Designing an antibody Fv against a Flavobacteriaceae response regulator

The target is a response regulator transcription factor from Flavobacteriaceae, possibly just one domain of it. The binder is an antibody Fv, with paired heavy-chain and light-chain variable domains.

Target sequence: MKHSVVIVDDHVIFSQALTSLINTFENFEVIYTCKNGIDLMDKLKFEKNIPDVILMDTNMPQMNGFESMKWISNNHPDLKVLALSLEESEYAIIKMLKAGAKGYLLKDIEKTELETALNELINSGFYHSSNVTKVLIKSVMNEEPEINLKDNEIKFMQLACSEMTYKEIADTMCLSPKTIDGYRDTLFEKLNVKNRTGLVIYAIKNKFFAV

Starting design: VH: EVQLQESGPSLVKPSQTLSLTCSVTGDSLSNNAWSWIRKFPGNKLEYMGYIRYSGTTLYHPSLKSRISITRDTSKNQYYLQLNSVTTEDTATYYCASYGLDVWGAGTTVTVSS VL: DIVLTQSPATLSVTPGDSVSLSCRASQSIYSVLHWYQQKSHESPRLLIKYASRLESGIPSRFSGSGSGTDFTLSINSVETEDFGMYFCQQEYQAPVTFGGGTKLEIK

In silico complex, binder last:
């Protein structure tokens, strides 16, 4: 019996290639693709369109994979979703699994590993690669994720999402300008961002600042 | 053309169970998920929950302890049961498709002694 | 629960006027907001899905915009059949919730 698969990804060539690949698997068949979370929501309004498995890109316009996963967990809690991503950060992995994803795959996954992941998902309800397993073990053992933000670093980042100069931020926080320079440099390194614009984008993407 | 029609009592006494039926024509229950919505006096709408063909249900958290949505595929009908009603359950009750693009005409239920 | 706040509660206009109805969400719902019209003694009718996608059969004088927390339904050149109640609804996060409604009435 073939299990139905749906692909949610805004990259047409990748979706077509992945469809062709999955359709070579003995036990799986792609029944349709969606370009974003909204297209998926529309399809899922009809019972005939509900698949056994969803492969969902984490980075999509309008409604990204994380927000789509939250919606699925609340509205279709029995659907099995594997996240697909170019991104391998521990934060991204933990975020998607906590939202309800049953596994997290990199888009460069080999054919045989993808087939294994789909079979394990059907048979056991989860698939975790060795890398994802390591991330989960670190989280359980109270090892801090690679990105650990102190209260004052968060406060600085939030204030940096304004038109304030660094001197004005220092005055607001009642700290020296040198201390603020230290927070900035630390955050640039911790968050792998190159400038204030990158820091602001990070803060908005990760909901440290609401727009 | 899909059509939905609610039926049931227009008056229910407090502490009793409200039971409504939605009859679906022009489509099979197996082709969609099906919802109940109510509109209170004062125009407040509340989504009560849905049922899928598989029998899986999702209920509004405030109603979870007293609501039941069931179906009979042989009759192409689905049902609302709301236990232990109070006057606060007085409303117009609608059945609708899951996407809320097709609605029944609505039936007004008054909870009064 | 995500609260949808509609304003104004009542909007009195003359046919031919253009109007805008507001819906504000208590948290981001991205674009997962829908608009309904309900006339007296009728069931609700879906007008717009996902903030801006006009439903088939709905006149082009209706349009929607917004994302995140702030959404607008616009009616260009209101016609007499447009008077009634308008509701916004989100389905981003369970439970599904509706706004309190805006009554569009003749001046």

The site is largely helical, spanning target I38 to I50 and M63 to H76, and mixes charged side chains with hydrophobic ones. Residues are numbered sequentially along each chain, not by an antibody convention. Every structure and binding outcome here is computed rather than measured.

1. The first design combines heavy-chain Y50S/Y98W with light-chain R53Y. Originally Y50 hydrogen-bonds to the backbone of target N75, Y98 rests against target K45, and R53 forms salt bridges with target D39 and D42. In summary, predicted binding falls sharply. No reliable pose emerges, and the fault cannot be assigned to any one replacement.

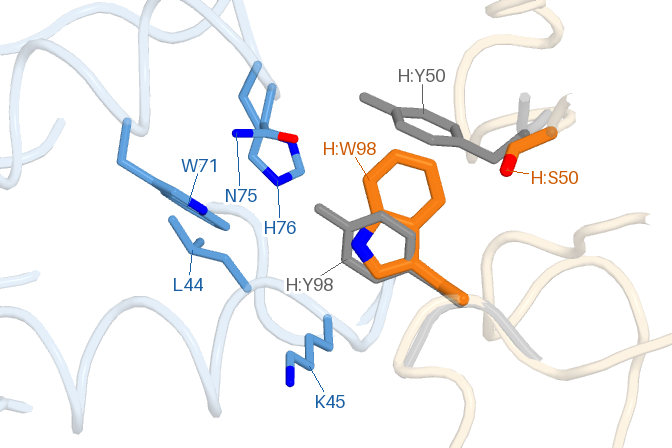
Heavy-chain Y50S/Y98W near target K45, W71 and N75, with old side chains gray, new ones orange and target residues blue. These views use one predicted model apiece and draw its polar contacts as dashes; only those that persist from model to model count as bonds in the text.

2. Next comes heavy-chain A33N/Y98E. A33 only grazes target K45 and E47, while Y98 lies against K45. With these replacements, the modelled complex is much weaker. Glutamate beside a lysine looks attractive on paper, but the binder finds no convincing pose, and either change could be responsible.

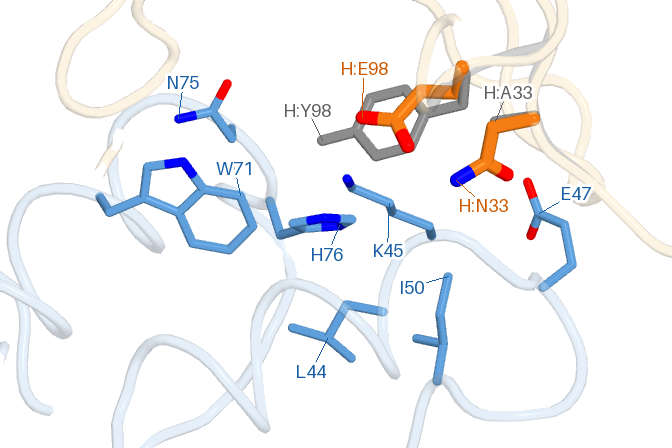
Heavy-chain A33N/Y98E, overlaid on the earlier pose, near target K45 and E47.

3. Light-chain K49H alters a framework lysine that pairs with target D42 but also sits near the like charge of target K45. Binding is expected to decrease relative to the best design so far. Histidine scarcely reaches D42, although heavy-chain R52 gains a salt bridge with target E47. The ring may be a poor fit here, with little charge to compensate.

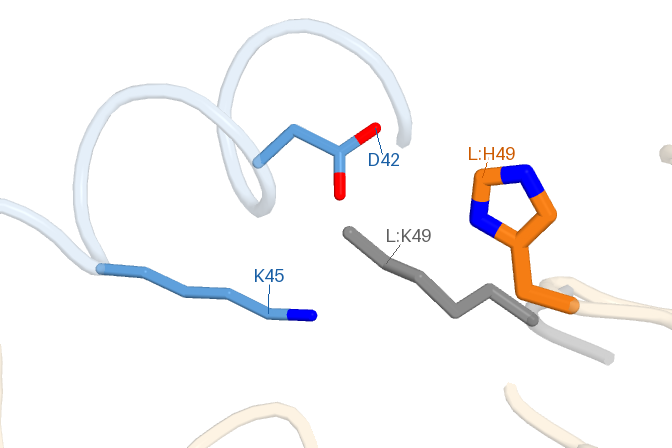
Light-chain K49H beside target D42 and K45.

4. Heavy-chain R52K replaces an arginine that contacts target E47 and H76 and hydrogen-bonds to the latter. The predicted direction for binding is steeply downward. There is no dependable pose. Since lysine keeps the charge, the position probably needs arginine's reach or its flat, hydrogen-bonding guanidinium group.

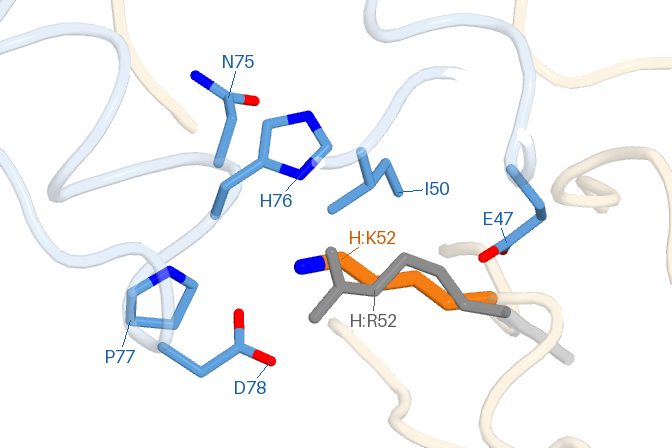
Heavy-chain R52K, overlaid on the earlier pose, near target E47, N75 and H76.

5. Light-chain K49Y returns to the lysine paired with target D42. When tyrosine is introduced, the predicted complex is far weaker. No pose is trustworthy enough to read, but together with histidine this suggests that rings are unwelcome here.

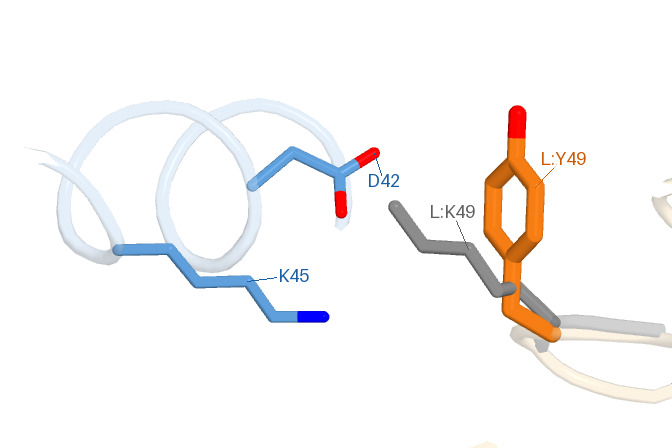
Light-chain K49Y, overlaid on the earlier pose, beside target D42 and K45.

6. Light-chain Y30H changes a ring that leans on target E67. Binding is expected to stay about level. Histidine keeps that contact, while light-chain Y92 loses its hydrogen bond to the E67 backbone. A smaller ring apparently suffices, but without a gain the starting design is retained.

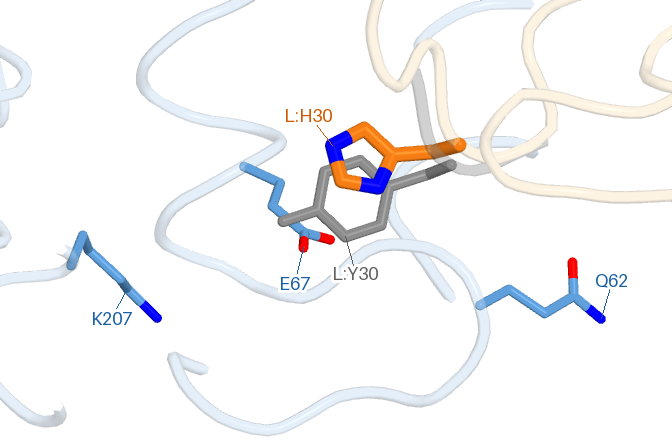
Light-chain Y30H near target Q62 and E67.

7. Light-chain Y30D/Y92D replaces two tyrosines. Both touch target E67, and Y92 also contacts target M63 and hydrogen-bonds to the E67 backbone. The prediction is a large drop in binding. No credible pose remains. Removing two rings while placing two acids near a glutamate plausibly costs packing and adds repulsion.

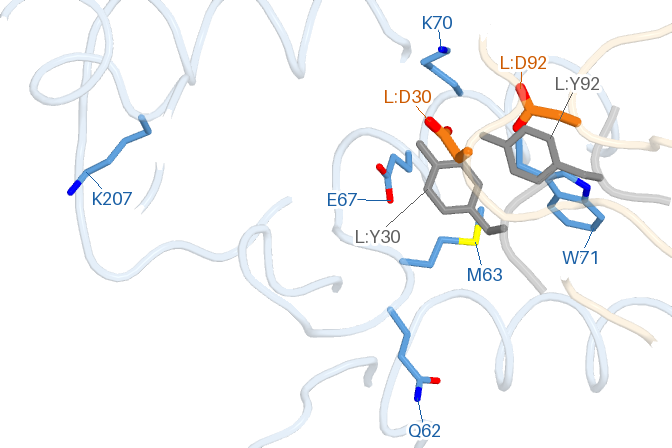
Light-chain Y30D/Y92D near target M63, E67 and K70.

8. This design joins heavy-chain Y53R to light-chain Y92F/Q93E. Y53 lies against target E47 and hydrogen-bonds to it through its own backbone, Y92 contacts target M63 and E67, and Q93 just brushes target N74. The modelled complex is tighter, and all three replacements are carried forward.

Heavy-chain R53 keeps the old contacts and adds a hydrogen bond to the E47 backbone. F92 now lies against target K70 and makes a backbone hydrogen bond to N74, which E93 also contacts. Elsewhere, heavy-chain R52 gains a salt bridge with E47, and the light-chain E91 backbone bonds to target N75. The richer network around E47, N74 and N75 may explain the gain, though no replacement is tested alone.

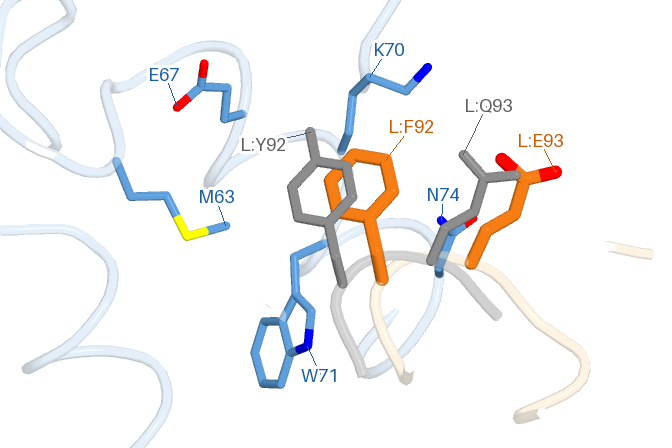
Light-chain Y92F/Q93E near target E67, K70 and N74.

9. Light-chain P95V changes a proline with no lasting target contact. Binding is expected to increase over the best design so far, and V95 is kept. Valine makes no steady contact either, but light-chain Y30 gains a hydrogen bond to target K70, and the backbone bond to target N75 passes from light-chain E91 to F92. Heavy-chain R52 loses its bond to target H76. The benefit is probably indirect, with the loop settling differently once proline's constraint is lifted.

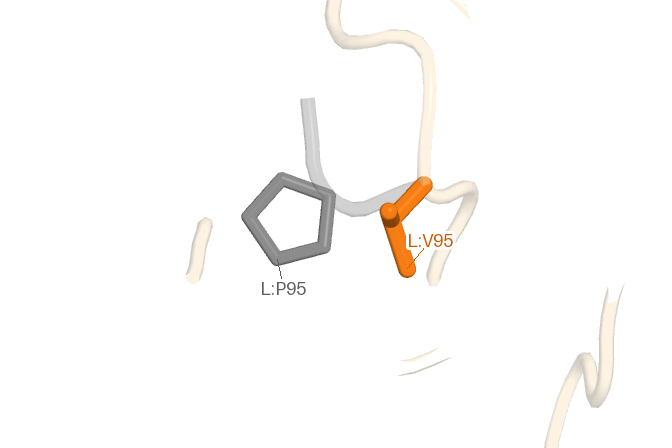
Light-chain P95V, with no target residue close enough to draw.

10. Light-chain K49N/E91W removes two charges. K49 pairs with target D42, while E91 by now pairs with target K45 and makes a backbone hydrogen bond to target W71. Predicted binding moves upward, and both replacements are adopted.

N49 has no steady contact, so the salt bridge at this position is not indispensable. W91 keeps the backbone bond and lies against K45 and W71, while heavy-chain D101 takes over pairing with K45. Light-chain Y50 loses a hydrogen bond to K45, and light-chain R53 loses contact with target I38 and D39. Tryptophan's broad nonpolar face may outweigh these losses, but its share cannot be separated from that of N49.

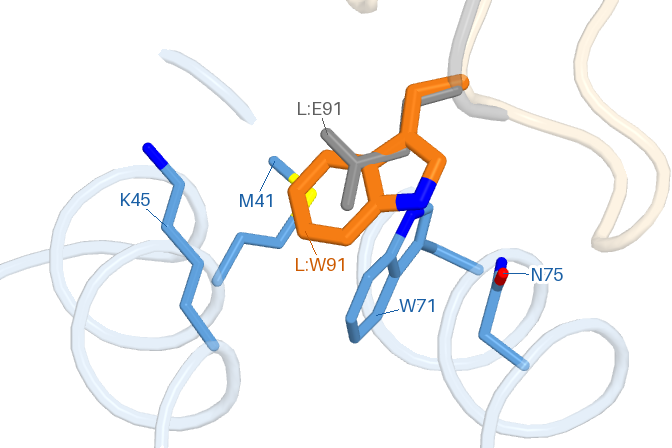
Light-chain E91W among target M41, K45, W71 and N75.

11. Light-chain A94P alters an alanine resting on target N75. With proline, the modelled complex is essentially no different. The contact shifts to target N74, apparently an even trade, and A94 stays.

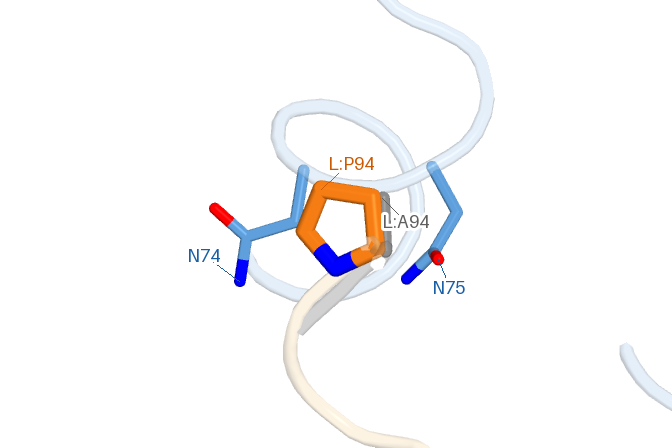
Light-chain A94P beside target N74 and N75.

12. Heavy-chain R52Y/Y98N is combined with light-chain R53P. R52 now lies against target E47, forms a salt bridge with it and hydrogen-bonds to the target N75 backbone. Y98 contacts target K45, and light-chain R53 pairs with target D42. Binding is expected to decrease greatly. No reliable pose is found, perhaps because several anchors go at once.

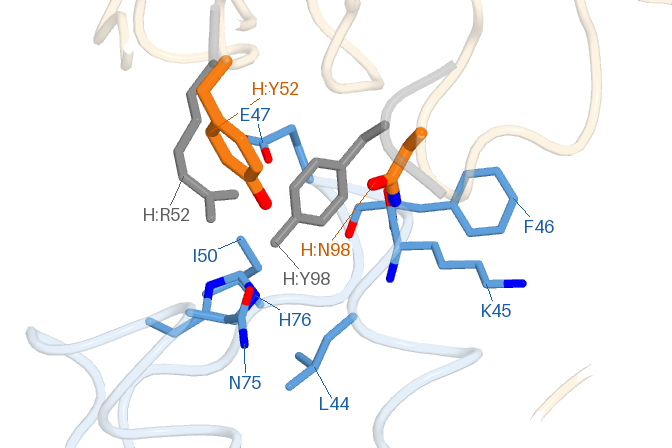
Heavy-chain R52Y/Y98N, overlaid on the earlier pose, near target K45, E47 and N75.

13. Heavy-chain R52Y alone tests the arginine that holds target E47 and N75. Predicted binding falls steeply. Tyrosine lies against target E47 and I50 but reproduces neither polar interaction. Heavy-chain R53 also loses its bond to the E47 backbone, and target K45 loses heavy-chain D101 and light-chain W91 as partners. R52 therefore seems to position much of the surrounding interface.

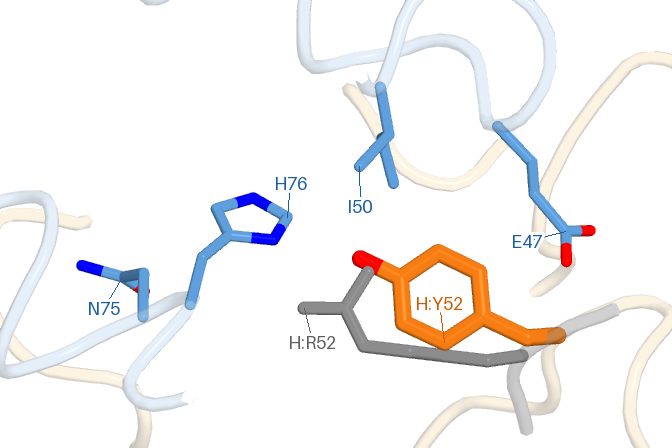
Heavy-chain R52Y near target E47, I50 and N75.

14. Heavy-chain A33L/R52F changes the alanine that grazes target K45 and E47 together with that same arginine. The modelled complex is weaker. L33 now rests on E47, but F52 hardly touches it, and heavy-chain R53 again loses its bond to the E47 backbone. Nonpolar contact seems a poor substitute for arginine's polar interactions.

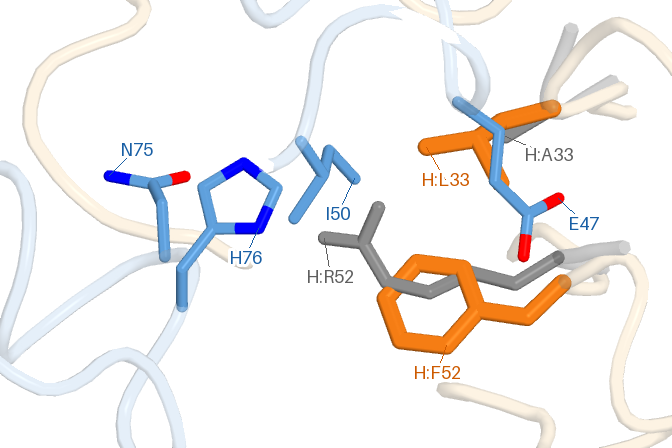
Heavy-chain A33L/R52F near target E47, I50 and N75.

The best design overall is design 10, carrying heavy-chain Y53R and light-chain K49N/E91W/Y92F/Q93E/P95V. Its predicted binding is far better than that of the start, and its interface is modelled with confidence.

Final design: VH: EVQLQESGPSLVKPSQTLSLTCSVTGDSLSNNAWSWIRKFPGNKLEYMGYIRRSGTTLYHPSLKSRISITRDTSKNQYYLQLNSVTTEDTATYYCASYGLDVWGAGTTVTVSS VL: DIVLTQSPATLSVTPGDSVSLSCRASQSIYSVLHWYQQKSHESPRLLINYASRLESGIPSRFSGSGSGTDFTLSINSVETEDFGMYFCQQWFEAVVTFGGGTKLEIK

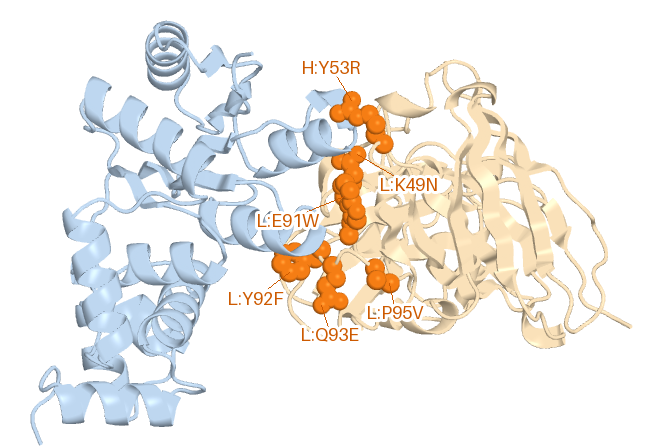
The final complex, with the target pale blue, the binder pale orange and side chains that differ from the start as orange spheres.

The predictions favor arginine at heavy-chain 52, gripping target E47 and the N75 backbone, with heavy-chain R53 alongside. Target K45 is held by heavy-chain Y98 and D101 and by light-chain W91. Target D42 takes a hydrogen bond from light-chain Y50 and a salt bridge from light-chain R53. Nonpolar light-chain V32, W91 and F92 cover target M41, M63, K70 and W71, while either ring tried at light-chain 30 serves against target E67. Behind the interface, valine is preferred to proline at light-chain 95.

The predictions disfavor lysine or aromatics at heavy-chain 52, rings at light-chain 49, and paired acids at light-chain 30 and 92. Heavy-chain Y98 and light-chain R53 are also safer left alone, although the evidence against changing them comes only from combined replacements.